# Mutating a minibinder against a PhzF family protein

The target is a PhzF family phenazine biosynthesis protein from Actinomycetes, possibly a single domain of it.

Target sequence: MRRPTAREIGLVLPALGLGHETPAPGARVASAGRPRLLVPIAARPALDALVPDFDRLRAACDELGLLGAYVHTPPTGEGHLAARLFAPSIGVPEDIANANSTACLAAHLAGHGVTEIAVDMGDALGAPSTITATARQDAVGPAVRVGGTAAVGRTVALPRT

Starting binder: DYVTATAVEFGGKPPRLFPDGSLIKANKKLPVKESDFEEPNPPRIKLFYEVREGDDFDDDDNDVIKITKIEEEDEDEQ

The two are predicted to dock like this:
């Protein structure tokens, strides 16, 4: 986990529609696989109002080697927050939910004393979901347990390969 | 030859097929029964997996969900 560069901020935030403010002090680049930019935003109405320029965002993320931008509200005292992931570089202008990005946020917030979060995603796409994440440290290093509700289908037979 | 697999939908994404060995460790079974599929809605579970820095995920986060814990969904509010 690292601070974003001035170029990362200067390319990504305008593409999100966050041009001249300085939300960047809390922004971080974090990896679970590909790196992504974690972007704090002041409140849920500002998050809901985002309409990114997806072509511009794709170009920025392609140049920078970023999966995308994960824009999130501050956690409440109970660790509740909302987020939206924009990842046009992988053909997903907005992802309904993303557990790996939520794990990155949980690891970041653990450094500020918030080790348990519940993150609402997907409302803008009409598919609300909640991802939980719990950060911990063990003998191997930092780890995040992510989870949520899953629907289970019938067992099927697959050809062995 | 065939292996059995379970379809699991998580995080609003399309269901993925998990071979039975990749969902259940240490003699735990999925907490669902065949009669659960006679209901209008699919049975639900709480699932968990672990993420560490340096884990290898594909470009769309698809290929590395190794479920580490499964619980029955709590019907009481949580």
């Amino acid at each position: 986990m690292r601070r974003p560069t001035a170029r990362e901020i200067g390319l990504v935030l305008p593409a999100l529609g966050l041009g001249h403010e300085t939300p960047a002090p809390g922004a971080r680049v974090a990896s679970a696989g590909r790196p992504r930019l974690l972007v704090p935003i002041a409140a849920r109405p500002a998050l809901d109002a985002l309409v990114p320029d997806f072509d511009r965002l794709r170009a920025a993320c392609d140049e920078l080697g970023l999966l995308g931008a994960y824009v999130h509200t501050p956690p409440t005292g109970e660790g509740h927050l909302a987020a939206r992931l924009f990842a046009p570089s992988i053909g997903v202008p907005e992802d309904i939910a993303n557990a790996n990005s939520t794990a990155c946020l949980a690891a970041h917030l653990a450094g500020h004393g918030v080790t348990e979060i519940a993150v609402d995603m997907g409302d803008a796409l009409g598919a609300p979901s909640t991802i939980t994440a719990t950060a911990r440290q063990d003998a191997v290093g930092p780890a995040v347990r992510v989870g949520g509700t899953a629907a289970v289908g019938r067992t099927v037979a697959l050809p062995r390969t | 030859d065939y292996v059995t697999a379970t379809a699991v939908e998580f995080g609003g994404k399309p269901p993925r097929l998990f071979p039975d060995g990749s969902l259940i460790k240490a003699n735990k079974k999925l907490p669902v029964k065949e009669s659960d599929f006679e209901e209008p809605n699919p049975p639900r579970i709480k699932l968990f997996y672990e993420v560490r820095e340096g884990d290898d995920f594909d470009d769309d986060d698809n290929d590395v969900i190794k479920i580490t814990k499964i619980e029955e969904e709590d019907e009481d509010e949580q």

All structures and changes in binding described here are computed, not measured.

## Step 1: tyrosine 2 to isoleucine, proline 43 to leucine, glutamate 50 to tyrosine

Binder Tyr2 lies against target Ala157, Leu158 and Pro159. Binder Pro43 makes a backbone hydrogen bond to target Val152, and binder Glu50 a salt bridge to target Arg136.

The variant is predicted to bind more loosely than the starting design, which remains the current lead. Its placement on the target is too uncertain to show new contacts or explain the decline.

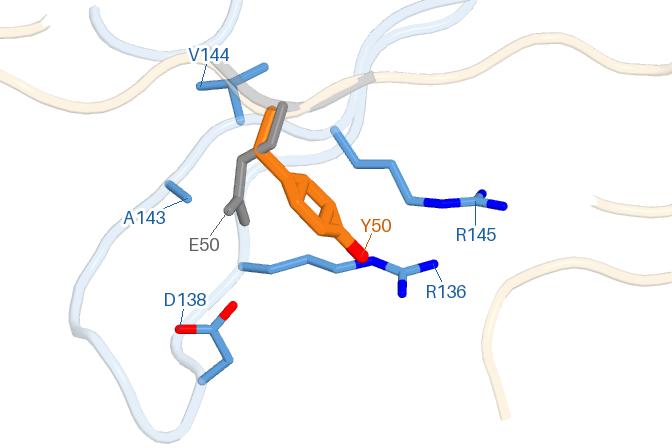
Glutamate 50 to tyrosine near target Arg136, Asp138 and Arg145, with the old side chain gray, the new one orange and target residues blue. Dashes in these pictures mark polar contacts in a single prediction; the text follows the consensus of the predictions, so the two can differ.

## Step 2: glycine 11 to phenylalanine, arginine 16 to phenylalanine, glutamate 73 to valine

Binder Gly11 only grazes target Ile96, Ala97 and Ser129. Binder Arg16 has no lasting target contact, and binder Glu73 brushes target Thr149.

These mutations are predicted to help binding, and all three enter the current lead. Phe11 rests on target Ala97, while Phe16 and Val73 make no consistent contact. A ring where there was no side chain plausibly buries more nonpolar surface, though this step cannot separate the contributions.

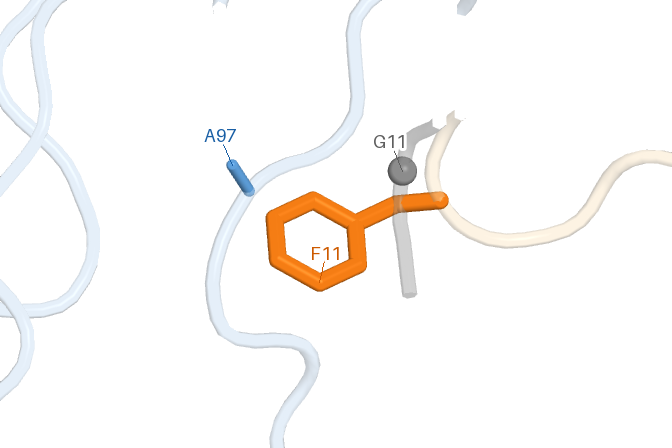
Glycine 11 to phenylalanine beside target Ala97, with the old binder overlaid on the new pose.

## Step 3: tyrosine 49 to glutamine

Binder Tyr49 packs against target Ala99 and Val146, and hydrogen-bonds to target Asn100 and the Val146 backbone.

Once glutamine is introduced, predicted binding weakens, so tyrosine stays. Gln49 preserves the hydrogen bonds and the Val146 packing but no longer reaches Ala99. Polar contacts alone apparently cannot replace the ring's broad surface.

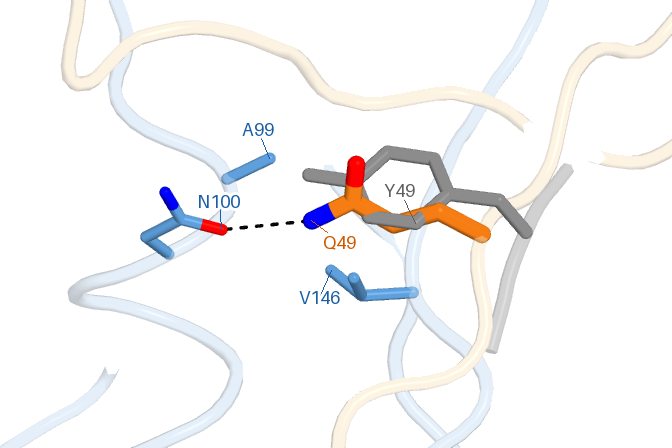
Tyrosine 49 to glutamine, with target Ala99, Asn100 and Val146.

## Step 4: phenylalanine 37 to leucine, phenylalanine 48 to tyrosine

Binder Phe37 sits on target Val152, and binder Phe48 on target Arg145 and Gly147.

With these mutations, the modelled association seems to hold, and the current lead is unchanged. Leu37 and Tyr48 keep the same partners, probably because one remains hydrophobic and the other aromatic.

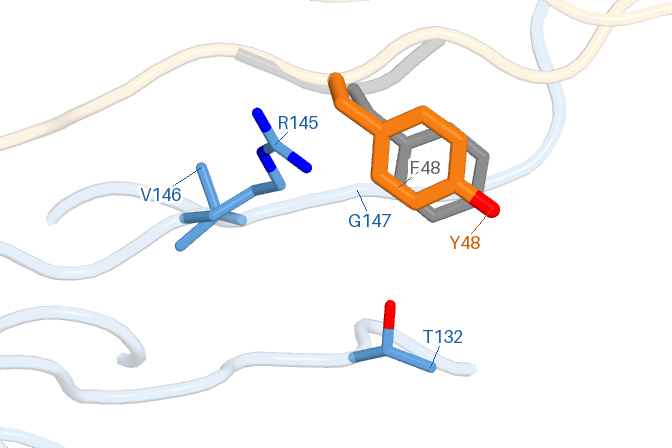
Phenylalanine 48 to tyrosine, with target Arg145, Val146 and Gly147.

## Step 5: tyrosine 2 to phenylalanine, glutamate 9 to lysine

Binder Tyr2 now covers target Leu158 and Pro159, while binder Glu9 pairs its backbone with target Ala151.

The binder is predicted to be far tighter than the current lead, and both mutations carry forward. Phe2 also reaches target Ala157, Lys9 keeps the backbone bond, and binder Phe11 spreads onto target Ala99 and Gly147. Dropping a hydroxyl may suit the nonpolar patch at position 2, but the charge reversal at position 9 could matter too.

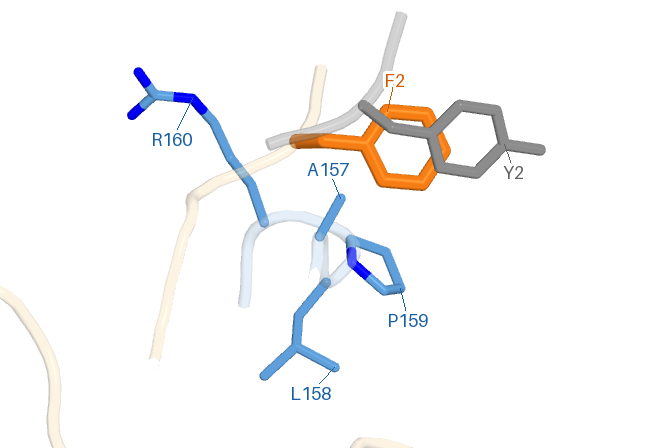
Tyrosine 2 to phenylalanine near target Ala157, Leu158 and Pro159, with the old binder overlaid on the new pose.

## Step 6: phenylalanine 11 to leucine

Binder Phe11 touches target Ala97, Ala99, Ile131 and the stretch from Val146 to Gly148.

Leucine here is predicted to hurt binding and is dropped. It gains a backbone hydrogen bond to target Thr149 but gives up Ala99, Val146 and Gly147. Glycines leave the target's backbone exposed, and a flat ring probably covers that surface better than a branched side chain.

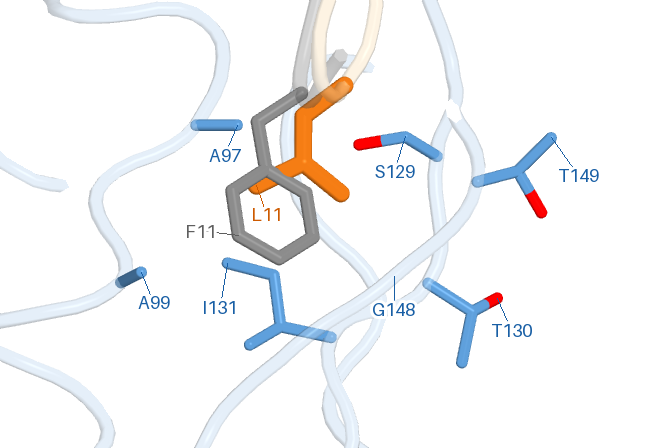
Phenylalanine 11 to leucine, with target Ala97, Ala99, Ile131 and Gly148.

## Step 7: valine 3 to alanine, leucine 30 to tyrosine, isoleucine 45 to aspartate

Binder Val3 bonds to the backbone of target Leu158 and touches Arg160. Binder Leu30 leans on target Leu158, and binder Ile45 pairs with target Ala150 while packing on Val152.

Once these are introduced, the binder becomes weaker in the prediction, and none is kept. The old contacts persist and Tyr30 adds target Pro159, so contacts alone do not explain the result. Placing charged Asp45 against nonpolar Val152 is one possible cost.

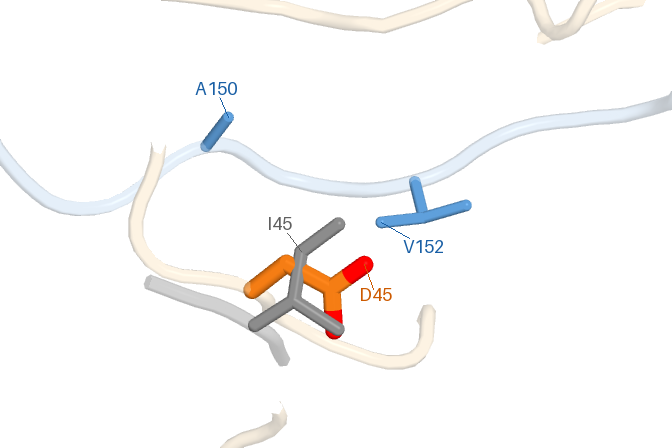
Isoleucine 45 to aspartate, with target Ala150 and Val152.

## Step 8: aspartate 36 to tyrosine

Binder Asp36, in a loop, holds target Arg154 through a backbone hydrogen bond.

With tyrosine, the predicted association improves, and this variant becomes the current lead. Tyr36 keeps the bond and adds packing against target Arg154 and Val156. Arginine has a hydrocarbon stem as well as a charge, and the ring likely benefits from covering it along with the valine.

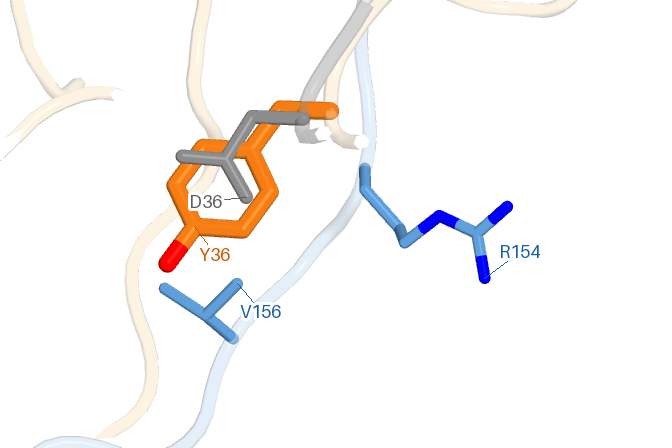
Aspartate 36 to tyrosine, with target Arg154 and Val156.

## Step 9: phenylalanine 10 to leucine

Binder Phe10 lies across target Gly148, Thr149 and Ala150.

The binder is predicted to be far looser than the current lead, so phenylalanine stays. Leu10 retains Gly148 and Ala150 but loses Thr149. As at position 11, being hydrophobic seems insufficient: this stretch of small target residues appears to favor a wide, flat partner.

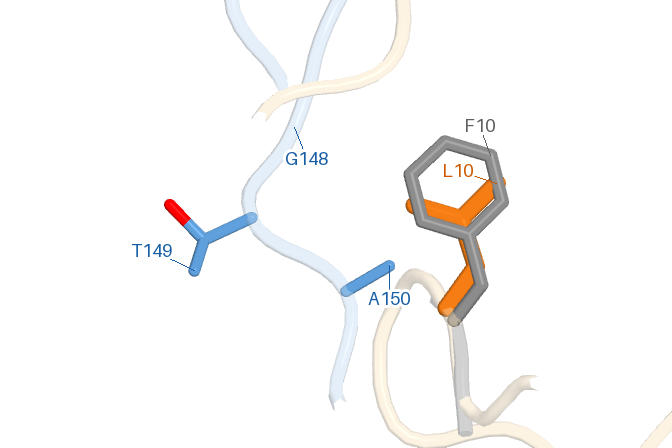
Phenylalanine 10 to leucine, with target Gly148, Thr149 and Ala150.

## Step 10: aspartate 1 to valine, glycine 12 to glutamate, aspartate 59 to alanine

Binder Asp1 packs and pairs its backbone with target Arg160. Binder Gly12 skims target Ile96 and Ser129, and binder Asp59 skims target Arg34.

This set is predicted to hurt binding badly and is discarded. Val1 keeps its contacts, Glu12 meets target Ala127, and Ala59 brushes target Asn100. Removing acids near arginines could be costly, as could losing glycine's flexibility beside binder Phe10 and Phe11.

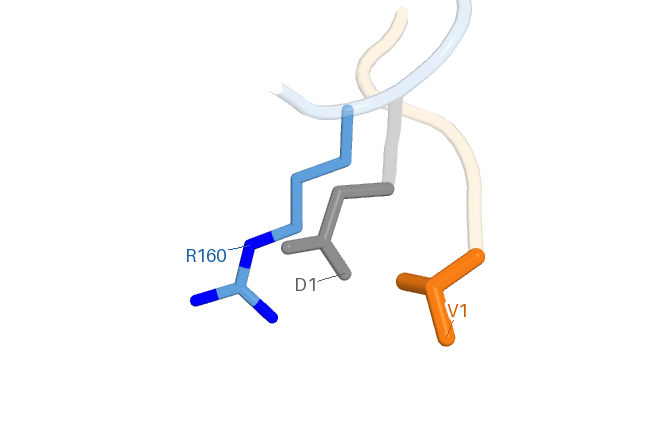
Aspartate 1 to valine, with target Arg160.

## Step 11: lysine 9 to phenylalanine, arginine 52 to leucine, lysine 69 to phenylalanine

Binder Lys9 pairs with target Ala151, and binder Lys69 sits near the like-charged target Arg145. Binder Arg52 forms a salt bridge with target Asp138, packs on Val140 and Ala143, and hydrogen-bonds to the backbone of Gly141 and Pro142.

Once all three are introduced, predicted binding is much weaker, and the current lead stands. No reliable pose emerges, so the cause is uncertain, although leucine could not reproduce the polar network of Arg52.

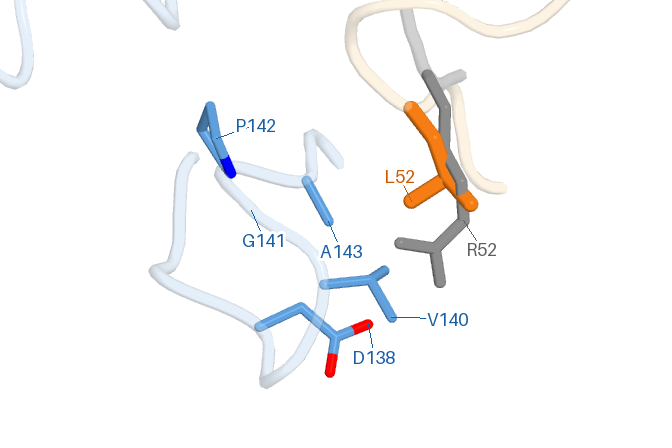
Arginine 52 to leucine, with target Asp138 and Val140 through Ala143.

## Step 12: proline 42 to tryptophan, lysine 46 to serine

Binder Pro42 rests on target Ala151, while binder Lys46 hardly meets target Gly148 and Thr149.

With this pair, the modelled association deteriorates sharply, and neither is kept. Trp42 contacts target Val152 instead, and Ser46 remains peripheral. Proline may have been shaping the loop, or serine may support its strand less well than lysine.

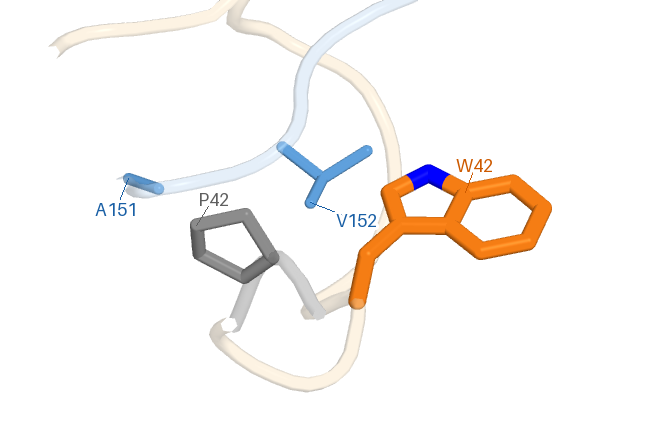
Proline 42 to tryptophan, with target Ala151 and Val152.

## Step 13: lysine 13 to threonine, tyrosine 36 to leucine, isoleucine 45 to glutamate

Binder Lys13 forms a salt bridge with target Asp95, touches Ile96 and bonds to the Ala97 backbone. Binder Tyr36 covers target Arg154 and Val156, and binder Ile45 packs on target Val152.

Predicted binding is far looser than for the current lead, which stays. Thr13 falls out of contact, Leu36 loses Val156, and Glu45 puts an acid against Val152, as Asp45 did in step 7. Any of these could contribute.

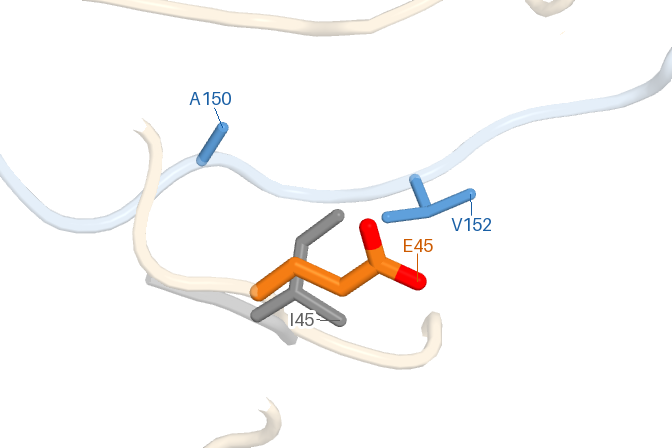
Isoleucine 45 to glutamate, with target Ala150 and Val152.

## Step 14: phenylalanine 2 to tyrosine, aspartate 60 to tyrosine

Binder Phe2 lies on target Leu158 and Pro159, whereas binder Asp60 has no stable target partner.

The pair is predicted to hurt binding greatly and is set aside. Tyr2 adds target Ala157, and Tyr60 packs against target Leu67, Ile90 and Asp95, hydrogen-bonding to Asp95 and Asn98. However, binder Lys13, Phe16 and Leu30 lose packing, so the new contacts may come at the expense of established ones.

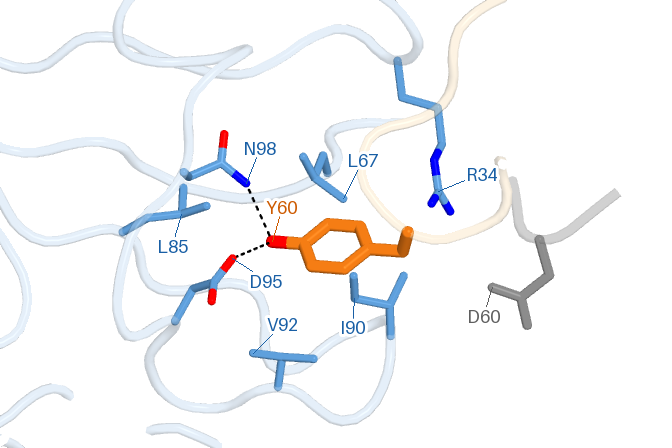
Aspartate 60 to tyrosine near target Leu67, Ile90, Asp95 and Asn98, with the old binder overlaid on the new pose.

## Step 15: phenylalanine 2 to tyrosine, threonine 4 to proline, aspartate 56 to asparagine

Binder Phe2 packs on target Leu158 and Pro159, and binder Thr4 grazes target Thr155 through Ala157. Binder Asp56 touches target Gly33 and forms a salt bridge with Arg34.

Once these are introduced, the binder becomes much weaker in the model, and none carries forward. Tyr2 again reaches Ala157, Pro4 stays marginal, and neutral Asn56 loses its contacts. Besides the missing salt bridge, proline may disturb the binder's first strand, since it lacks a backbone amide hydrogen.

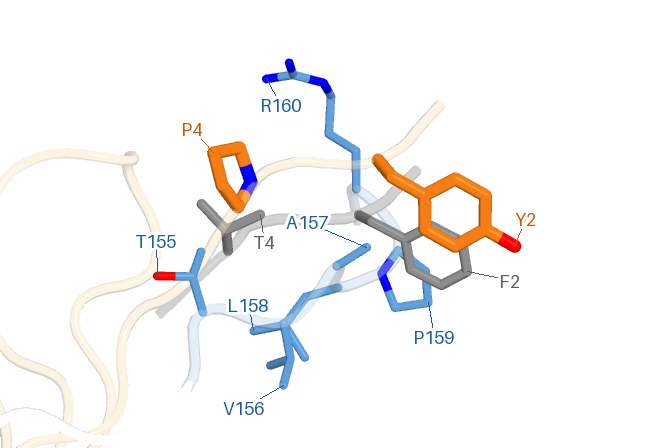
Phenylalanine 2 to tyrosine and threonine 4 to proline, with target Thr155 through Arg160.

## Step 16: phenylalanine 2 to tyrosine, glutamate 38 to aspartate

Binder Phe2 starts on target Leu158 and Pro159, and binder Glu38 makes no regular target contact.

With these mutations, the predicted association deteriorates markedly, leaving the current lead in place. Tyr2 adds Ala157 and Asp38 forms a salt bridge with target Arg154, yet binder Lys13, Phe16 and Pro42 lose packing. Every return to Tyr2 has fared poorly, which casts suspicion on its hydroxyl, though it never returns alone.

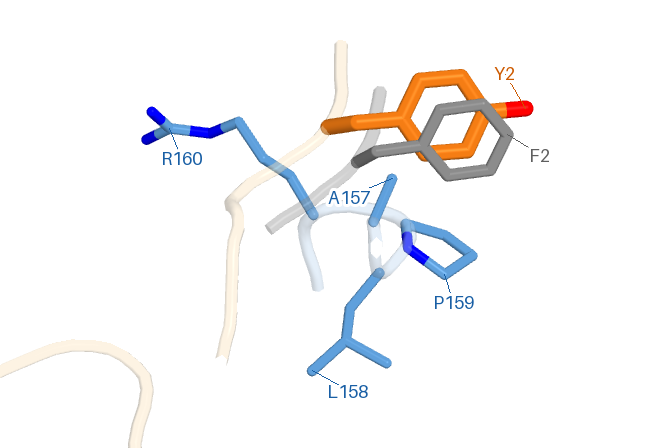
Phenylalanine 2 to tyrosine, with target Ala157, Leu158 and Pro159.

## Step 17: glutamate 38 to aspartate, aspartate 60 to tyrosine

Neither binder Glu38 nor Asp60 consistently touches the target.

The variant is predicted to be far looser than the current lead and is dropped. Asp38 only brushes target Arg154, while Tyr60 packs on target Ile90 and Asp95 and hydrogen-bonds to the latter. Binder Lys13 and Phe16 again lose packing, perhaps through loop rearrangement. Because Phe2 is intact here, Tyr2 need not explain steps 14 and 16.

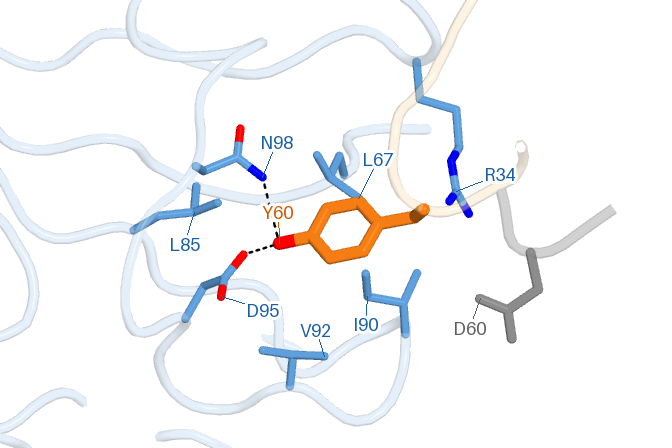
Aspartate 60 to tyrosine near target Ile90 and Asp95, with the old binder overlaid on the new pose.

## Step 18: phenylalanine 11 to methionine, phenylalanine 57 to aspartate

Binder Phe11 spans target Ala99, Ile131, Gly147 and Gly148, and binder Phe57 leans on target Asn100.

These mutations are predicted to hurt binding severely, so both rings stay. Met11 retains only Ile131, and Asp57 disengages. The shrunken footprint at position 11 echoes step 6, though losing Phe57 may matter as well.

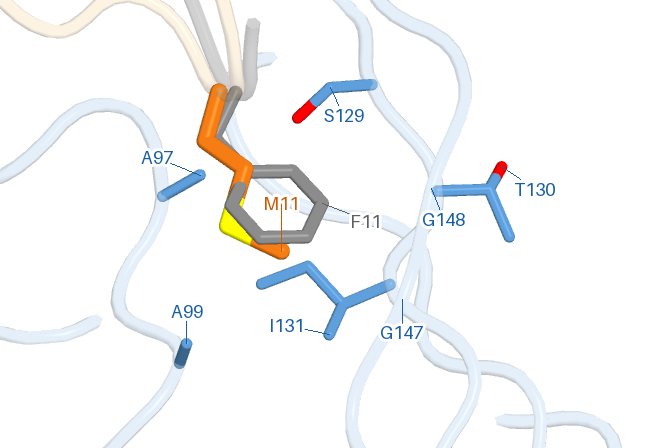
Phenylalanine 11 to methionine, with target Ala99, Ile131, Gly147 and Gly148.

## Step 19: alanine 5 to tryptophan, threonine 6 to tyrosine, lysine 69 to glutamate

Binder Ala5 pairs its backbone with target Val156, binder Thr6 hydrogen-bonds to target Thr155, and binder Lys69 lies near target Arg145.

Once all three are introduced, the binder is expected to be much weaker, and none is kept. Trp5 adds packing on target Leu158, and Tyr6 trades its hydrogen bond for packing. Glu69 forms a salt bridge with Arg145, but binder Glu50 loses its own. The new bridge may merely replace the old, while the large rings may crowd the paired strands.

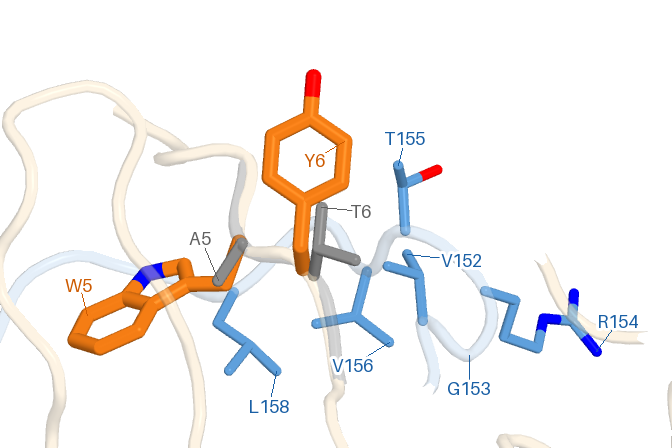
Alanine 5 to tryptophan and threonine 6 to tyrosine, with target Val152 through Val156 and Leu158.

## The resulting design

The best design overall comes from step 8, with a confidently modelled interface and far better predicted binding than the start. It carries Phe2, Lys9, Phe11, Phe16, Tyr36 and Val73 as its mutations.

Final binder: DFVTATAVKFFGKPPFLFPDGSLIKANKKLPVKESYFEEPNPPRIKLFYEVREGDDFDDDDNDVIKITKIEEVDEDEQ

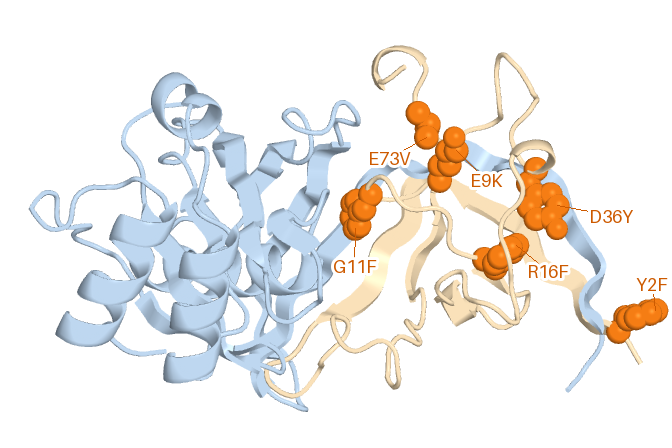
The final complex, with the target pale blue, the binder pale orange and side chains that differ from the start as orange spheres.

## What this target wants from a binder

The predictions favor backbone pairing along target Val144 to Arg160, supplied mainly by binder positions 1 to 9 and 43 to 51, with aromatic side chains covering the nearby surface. Single mutations give the clearest evidence: phenylalanine at binder positions 10 and 11 over the small residues around target Gly148, tyrosine at 36 against target Arg154 and Val156, and tyrosine at 49 beside target Val146.

Combined mutations suggest, less firmly, keeping binder Phe2 on target Leu158 and Pro159, and hydrophobic Ile45 on target Val152. They also favor preserving the salt bridges from binder Lys13, Glu50, Arg52 and Asp56 to target Asp95, Arg145, Asp138 and Arg34, respectively.

The predictions argue against trading the rings at 10, 11, 36 and 49 for smaller side chains and, more tentatively, against acids at 45, proline or bulky rings at 4 to 6, and tyrosine at 60. Additional contacts alone do not ensure better predicted binding, particularly when established ones disappear.